The site on this target, a thioredoxin domain-containing protein from Pseudomonadota, poses an awkward chemical problem. Acidic side chains dot its helices and loops, alongside an exposed phenylalanine and some prolines. A binder has to cover the greasy parts while accommodating charges that are comfortable in water.

The target sequence: MQVTPLSEFDFHPRLANNHGVSLVLFSAPGCGSCRVWLRLLEAFSSPLLQHCHVVDVQTATAVAREYDVFHLPSLFLFVNGKFHAPLHAEATPALLADAIREALAQPAHEEP

The starting design, a 75-residue minibinder: NRLEKRFFYMFLGLRPLYEEGGDAEEMLEKLREAVSAYSDEEIRQFIRFIKENFPGDEIAELIIKELEEILKERQ

Computed backbone of the complex, before any changes:
């Protein structure tokens, strides 16, 4: 699916206006596992996921700090503009789909 | 509270646009984008937060003035 970049200035308003489930990947240049995740997301499709975004932590430093992003890659779900959960999954389509389904079956986590 | 954490990091993200040789116009344009989905009450809360935490700060004063202008425009 299309992976749309977010800046630290459009991060909150863009996510607030997203209807449905959004997945956000925090990434940086030179992060090999981040590139694997980006390729996975570009090829990924699920009826459970409507929006997909990438944030470069080197340029969007303030929002990366806001979400306590200390390790890359970091993945977060938002539902109808609100933080839902961090995702922890291995980088395969089946395991990503399972992680999304499991996260959506639980109440929203406290936003970091 | 969590909303105050968002305000703090938004303020930190805006400062370099002015401090790093930018001008107030660019910083205030990005401020308007960043708060475009805020309610009037959230904008009032942001103003209170900046006043309480950054008294006498030049950049804080510019941001407060713009936030007040946004509220005025919405009336």
């Amino acid at each position: 699916m299309q992976v749309t970049p977010l800046s630290e200035f459009d991060f909150h308003p863009r996510l607030a206006n997203n209807h449905g489930v959004s997945l956000v990947l925090f990434s940086a240049p030179g992060c090999g596992s981040c590139r694997v995740w980006l390729r996975l997301l570009e090829a990924f499709s699920s009826p459970l996921l409507q929006h997909c975004h990438v944030v470069d932590v080197q340029t969007a430093t303030a929002v990366a700090r806001e979400y306590d992003v200390f390790h890359l890659p970091s993945l977060f779900l938002f539902v109808n503009g609100k933080f839902h959960a961090p995702l922890h999954a291995e980088a395969t389509p089946a395991l990503l789909a399972d992680a999304i389904r499991e996260a959506l079956a639980q109440p929203a986590h406290e936003e970091p | 509270n969590r909303l105050e954490k968002r305000f703090f990091y938004m303020f930190l993200g805006l400062r370099p646009l002015y401090e790093e040789g930018g001008d107030a116009e660019e910083m205030l344009e990005k401020l308007r984008e960043a708060v475009s989905a805020y309610s009037d009450e959230e904008i009032r809360q942001f103003i209170r937060f900046i006043k309480e935490n950054f008294p006498g700060d030049e950049i804080a004063e510019l941001i407060i003035k713009e936030l007040e202008e946004i509220l005025k425009e919405r009336q």

All structures and binding outcomes here are computed, not measured. Each trial adds mutations to the current lead, initially the starting design, and is compared with it. Mutations always refer to the binder.

## Trial 1: positions 10 and 34

Met10His + Ala34Met changes a first-helix methionine with no steady target contact and a second-helix alanine that grazes the target's Phe9 and Pro13. The pair ranks far worse. No reliable binding pose emerges, so contacts cannot tell us which mutation is responsible.

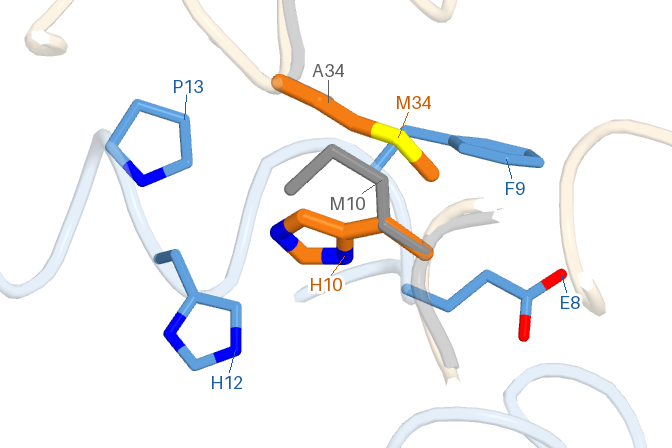
Ala34Met and Met10His overlaid on the earlier pose near target Glu8, Phe9, His12 and Pro13, with old side chains gray, new ones orange and target residues blue. Dashes in these pictures mark polar contacts in a single prediction; the discussion ignores those that don't recur across predictions.

## Trial 2: positions 34 and 39

Ala34Met + Ser39Thr enlarges the same alanine and alters a loop serine with no lasting hold on the target. The calculation strongly disfavors it. The binder's placement is again uncertain, and the cause unresolved.

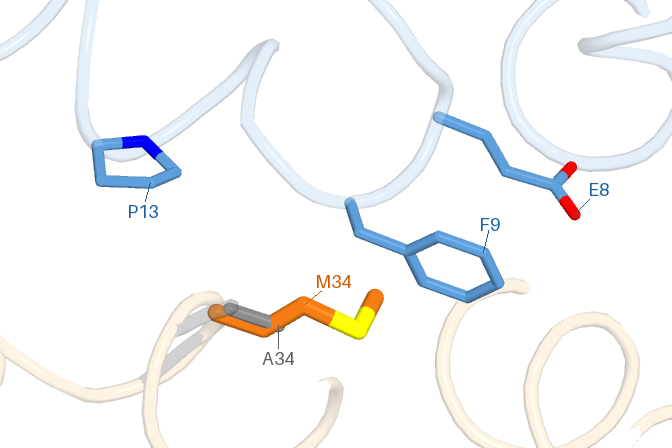
Ala34Met overlaid on the earlier pose, beside target Glu8, Phe9 and Pro13.

## Trial 3: positions 34 and 37

In Ala34Met + Ala37Pro, the second mutation replaces a loop alanine resting on the target's Pro13. This variant scores far below the lead and has no dependable pose. Methionine is common to all three setbacks, but has not been tested alone.

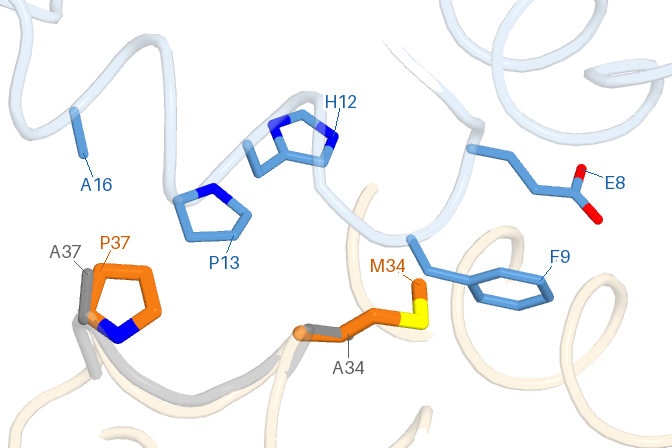
Ala37Pro and Ala34Met overlaid on the earlier pose, near target Phe9, Pro13 and Ala16.

## Trial 4: positions 17 and 33

Leu17Ile + Glu33Asp alters two residues that lie against the target's Phe9. The glutamate also presses on the target's Asp10, despite their like charges. The result is far inferior by the score. Ile17 still meets Phe9, but Asp33 only brushes Phe9 and Pro13. Shortening the side chain may sacrifice packing while keeping an unhelpful charge.

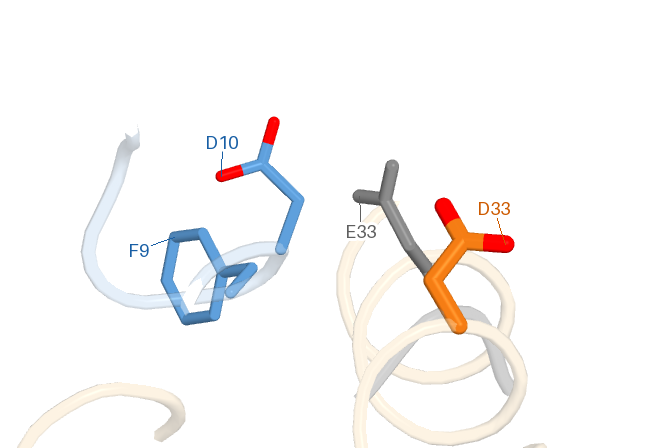
Glu33Asp beside target Phe9 and Asp10.

## Trial 5: positions 6 and 17

Arg6Met + Leu17Lys replaces that leucine and an arginine that hydrogen-bonds to the target's His12 and forms salt bridges with its Glu66 and Glu111. The combination is predicted to be very damaging. The binder adopts a different pose, with neither new residue in steady contact. Methionine cannot pair with acids, and lysine is probably a poorer cover for the ring here.

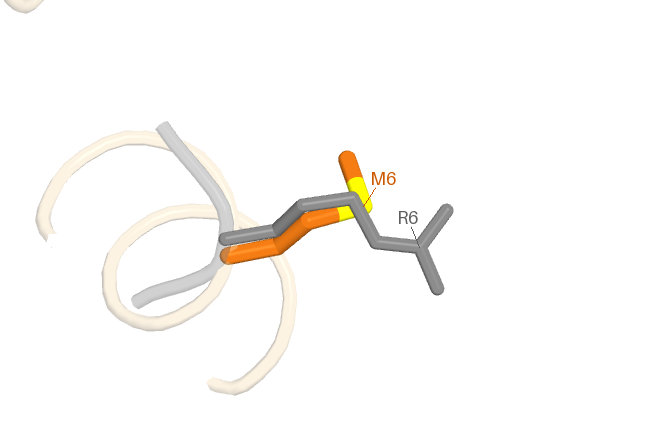
Arg6Met with the old binder overlaid on the new pose, and no target residue near enough to draw.

## Trial 6: positions 6 and 33

Arg6Lys + Glu33Arg keeps the charge facing the target's Glu66 and Glu111 and reverses the one beside its Asp10. It ranks much worse, and the pose cannot be trusted. Charge matching alone seems insufficient, perhaps because lysine lacks arginine's broad fan of hydrogen-bond donors.

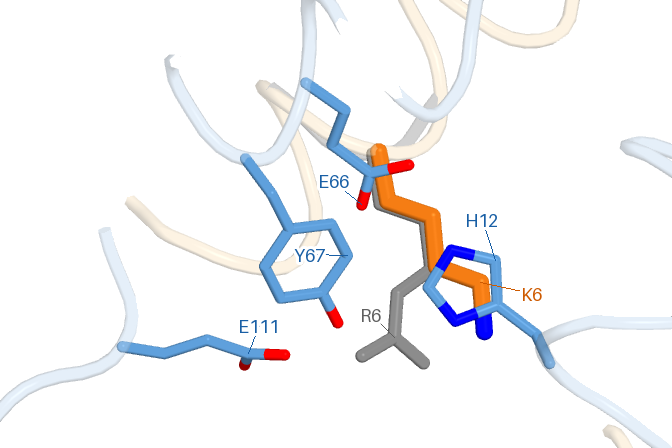
Arg6Lys overlaid on the earlier pose, among target His12, Glu66 and Glu111.

## Trial 7: positions 17 and 34

Leu17His + Ala34Lys replaces a residue packed on the target's Phe9 and another that skims it. The variant is heavily disfavored by the calculation. The binder sits differently, and neither newcomer keeps a contact. These polar groups plausibly prefer water to the ring.

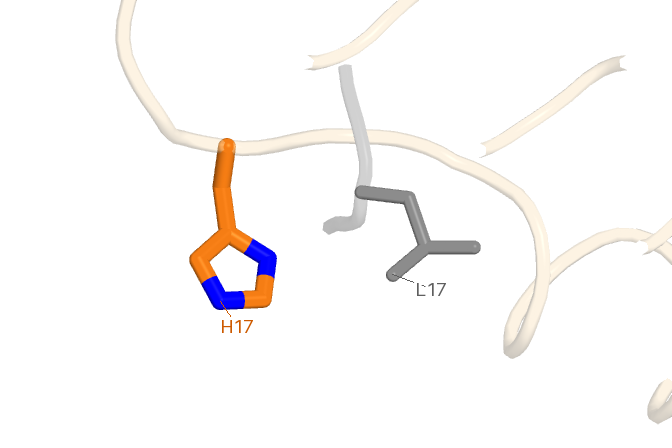
Leu17His with the old binder overlaid on the new pose, and no target residue in drawing range.

## Trial 8: positions 2 and 14

Arg2 forms salt bridges with the target's Glu66 and Glu111 and hydrogen-bonds to its Pro112 backbone, while Leu14 lies on its Phe9. Arg2Lys + Leu14Phe scores well below the lead. Phe14 retains the ring contact. Lys2 touches Pro112 and bonds to the Glu111 backbone, but both salt bridges are gone, a likely cost.

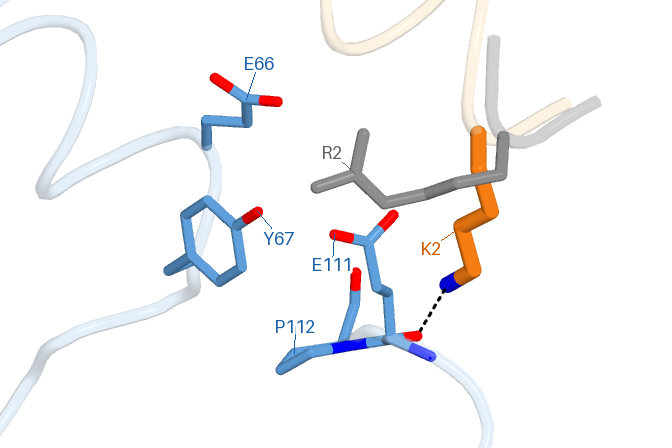
Arg2Lys among target Glu66, Glu111 and Pro112.

## Trial 9: positions 17 and 30

Leu17Gln + Lys30Phe changes two residues that flank the target's Phe9, one from each of the first two helices. The pair is markedly inferior by the score. No credible pose is found; glutamine's polarity or phenylalanine's bulk could be responsible.

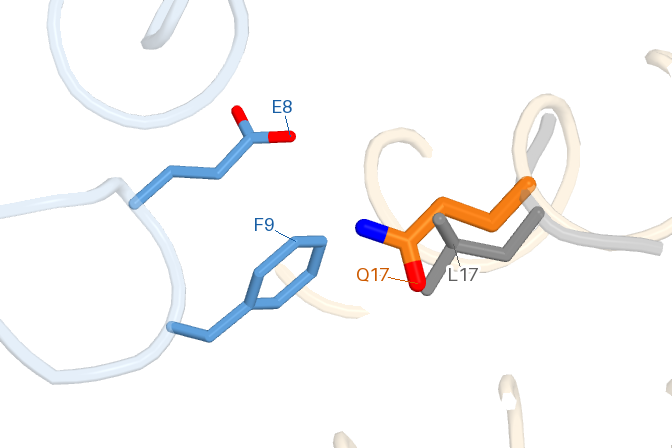
Leu17Gln overlaid on the earlier pose, near target Glu8 and Phe9.

## Trial 10: positions 16 and 34

Pro16Arg + Ala34Met replaces a first-helix proline that has no steady target contact, along with the alanine skimming the target's Phe9 and Pro13. The calculation favors this pair, and it becomes the current lead.

Arg16 forms a salt bridge with the target's Glu8 and hydrogen-bonds to Thr61 and the backbone of Thr59. Met34 packs on Phe9, although the binder's Ala37 slips off Pro13. The new polar links may explain the gain, and removing proline may steady the helix. Neither mutation is isolated, but Met34 evidently can work in the right company.

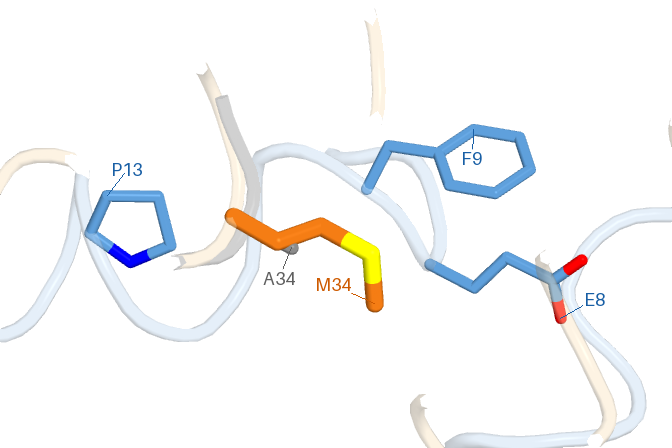
Ala34Met beside target Glu8, Phe9 and Pro13.

## Trial 11: positions 16 and 17

Arg16Leu + Leu17Ile changes the new link to the target's Glu8, Thr59 and Thr61, plus the neighboring contact with Phe9. It ranks far worse. The pose becomes unreliable, possibly because leucine can supply none of arginine's side-chain bonds.

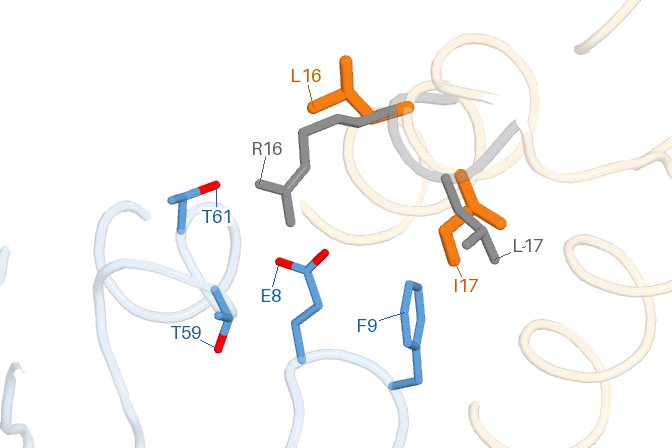
Arg16Leu and Leu17Ile overlaid on the earlier pose, near target Glu8, Phe9, Thr59 and Thr61.

## Trial 12: positions 2 and 13

Arg2Lys + Gly13Tyr alters the arginine bridging the target's Glu66 and Glu111, and a glycine that just reaches its Glu8, Phe9 and Ala62. The change is predicted to be severely damaging, leaving no convincing pose. Tyrosine may be too large for the gap, though Lys2 is also suspect.

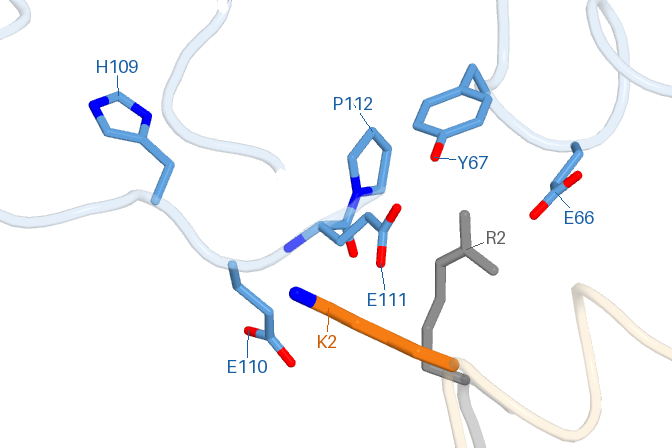
Arg2Lys overlaid on the earlier pose, near target Glu66, Glu111 and Pro112.

## Trial 13: positions 17 and 30

Leu17Ile + Lys30Leu returns to two residues bordering the target's Phe9. It scores below the lead. Both replacements still pack on the ring, so the contacts do not explain the decline.

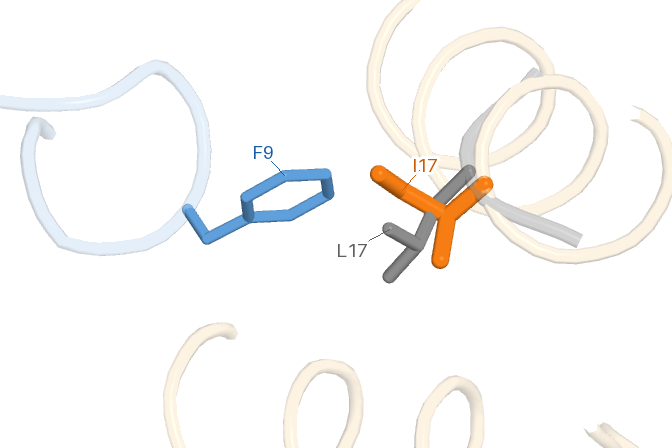
Leu17Ile next to target Phe9.

## Trial 14: positions 6 and 9

Arg6Trp + Tyr9Ile replaces the arginine tied to the target's His12, Glu66 and Glu111, and the tyrosine lying across its Ala62, Arg65 and Glu66. The calculation sharply disfavors the pair and gives no firm pose. Losing both a charge and a broad, flat packing surface is a plausible cause.

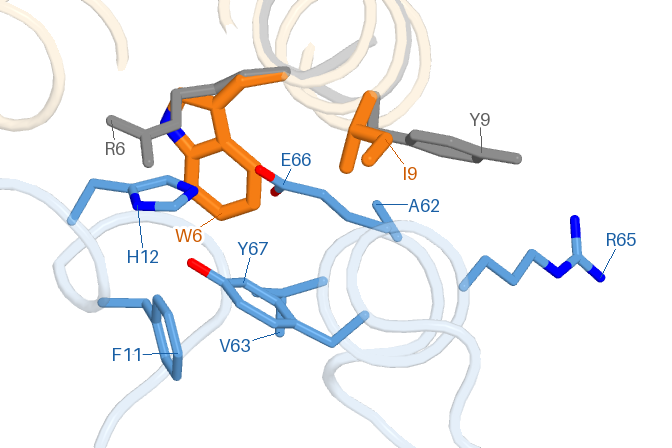
Arg6Trp and Tyr9Ile overlaid on the earlier pose, near target His12, Ala62, Arg65 and Glu66.

## Trial 15: positions 2 and 33

Arg2Lys + Glu33Lys changes a partner of the target's Glu66 and Glu111, and the glutamate against its Asp10. The variant is far inferior by the score. Lys2 bonds to the backbones of Glu111 and Pro112 but again makes no salt bridge, which probably matters. Lys33 hardly reaches Asp10 or Pro13, and the binder's Arg16 loses its bond to Thr59.

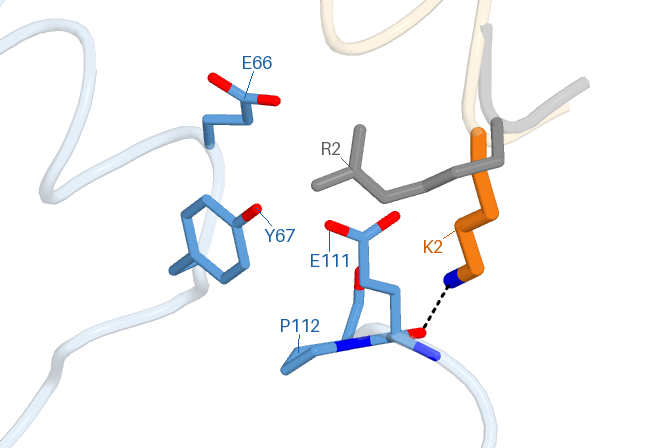
Arg2Lys beside target Glu66, Glu111 and Pro112.

## Trial 16: positions 5 and 33

Lys5Met + Glu33Arg replaces that same glutamate and a lysine that pairs with the target's Asp68 and bonds to its Glu66 backbone. It ranks much worse, with no well-defined pose. Methionine cannot make either bond, but Arg33 may share the blame.

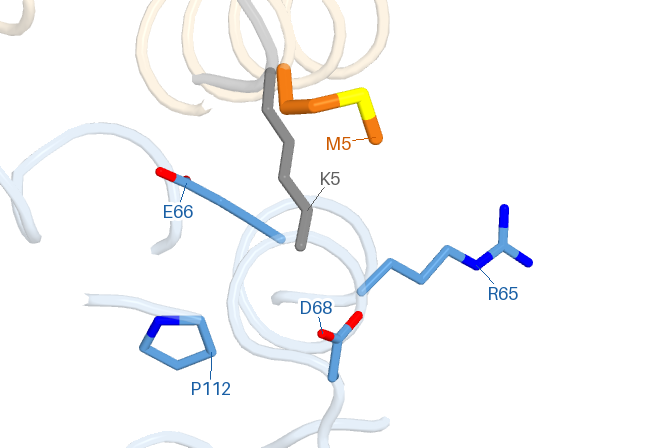
Lys5Met overlaid on the earlier pose, near target Arg65, Glu66 and Asp68.

## Trial 17: positions 13 and 33

Gly13Ala + Glu33Leu changes the glycine near the target's Glu8, Phe9 and Ala62, and the acid beside its Asp10. The pair is predicted to be advantageous and takes over as the current lead.

Ala13 packs on Glu8, while Leu33 covers Phe9, Asp10 and Pro13. Leucine probably relieves repulsion while adding nonpolar contact, a combination that aspartate, lysine and arginine apparently did not deliver. Alanine may fill a small gap and stabilize the helix. Their separate contributions are unknown.

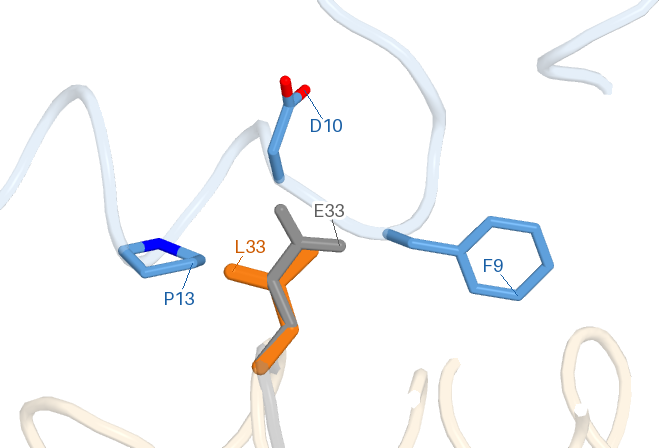
Glu33Leu beside target Phe9, Asp10 and Pro13.

## Trial 18: positions 37 and 64

Ala37Pro + Ile64Val changes the loop alanine, now grazing the target's Ala16, and a fourth-helix residue with no steady target contact. The pair is predicted to be tolerated, ranking about level, and is not kept. Pro37 packs on the target's Pro13 and Ala16 while Val64 stays away, so added contact brings no evident net gain.

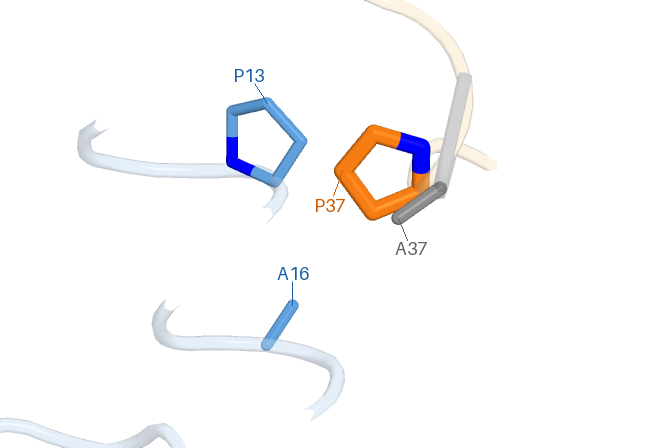
Ala37Pro beside target Pro13 and Ala16.

## What the target wants

The best design comes from trial 17 and carries Gly13Ala + Pro16Arg + Glu33Leu + Ala34Met. It ranks far better than the start, with a confidently predicted interface.

Its sequence: NRLEKRFFYMFLALRRLYEEGGDAEEMLEKLRLMVSAYSDEEIRQFIRFIKENFPGDEIAELIIKELEEILKERQ

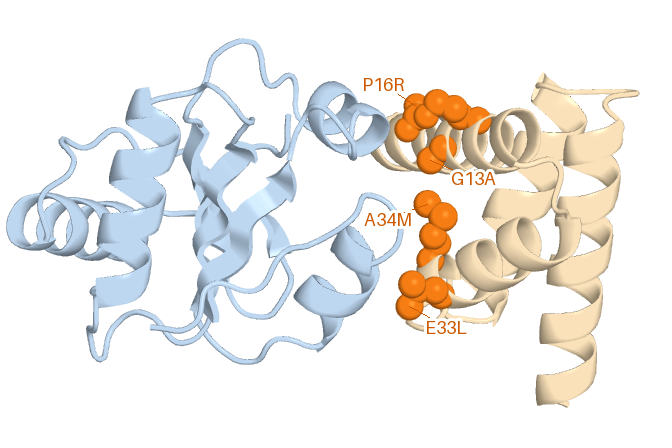
The final complex, with the target pale blue, the binder pale orange and side chains that differ from the start as orange spheres.

The predictions favor a first helix that answers the target's acids. Arg2 and Arg6 engage the target's Glu66 and Glu111, Lys5 pairs with Asp68, and Arg16 reaches Glu8. Between them, the binder's aromatic Tyr9 covers Ala62, Arg65 and Glu66, and a small alanine at position 13 fits against Glu8.

Around the target's Phe9, they favor mostly nonpolar side chains: Leu17, Leu33 and Met34, joined by Lys30. Designs fare worse with lysine in place of Arg2 or Arg6, tyrosine at 13, a polar residue or isoleucine at 17, or either charge at 33. Since every mutation came with a partner, these are patterns to steer by, and no single substitution has been judged alone.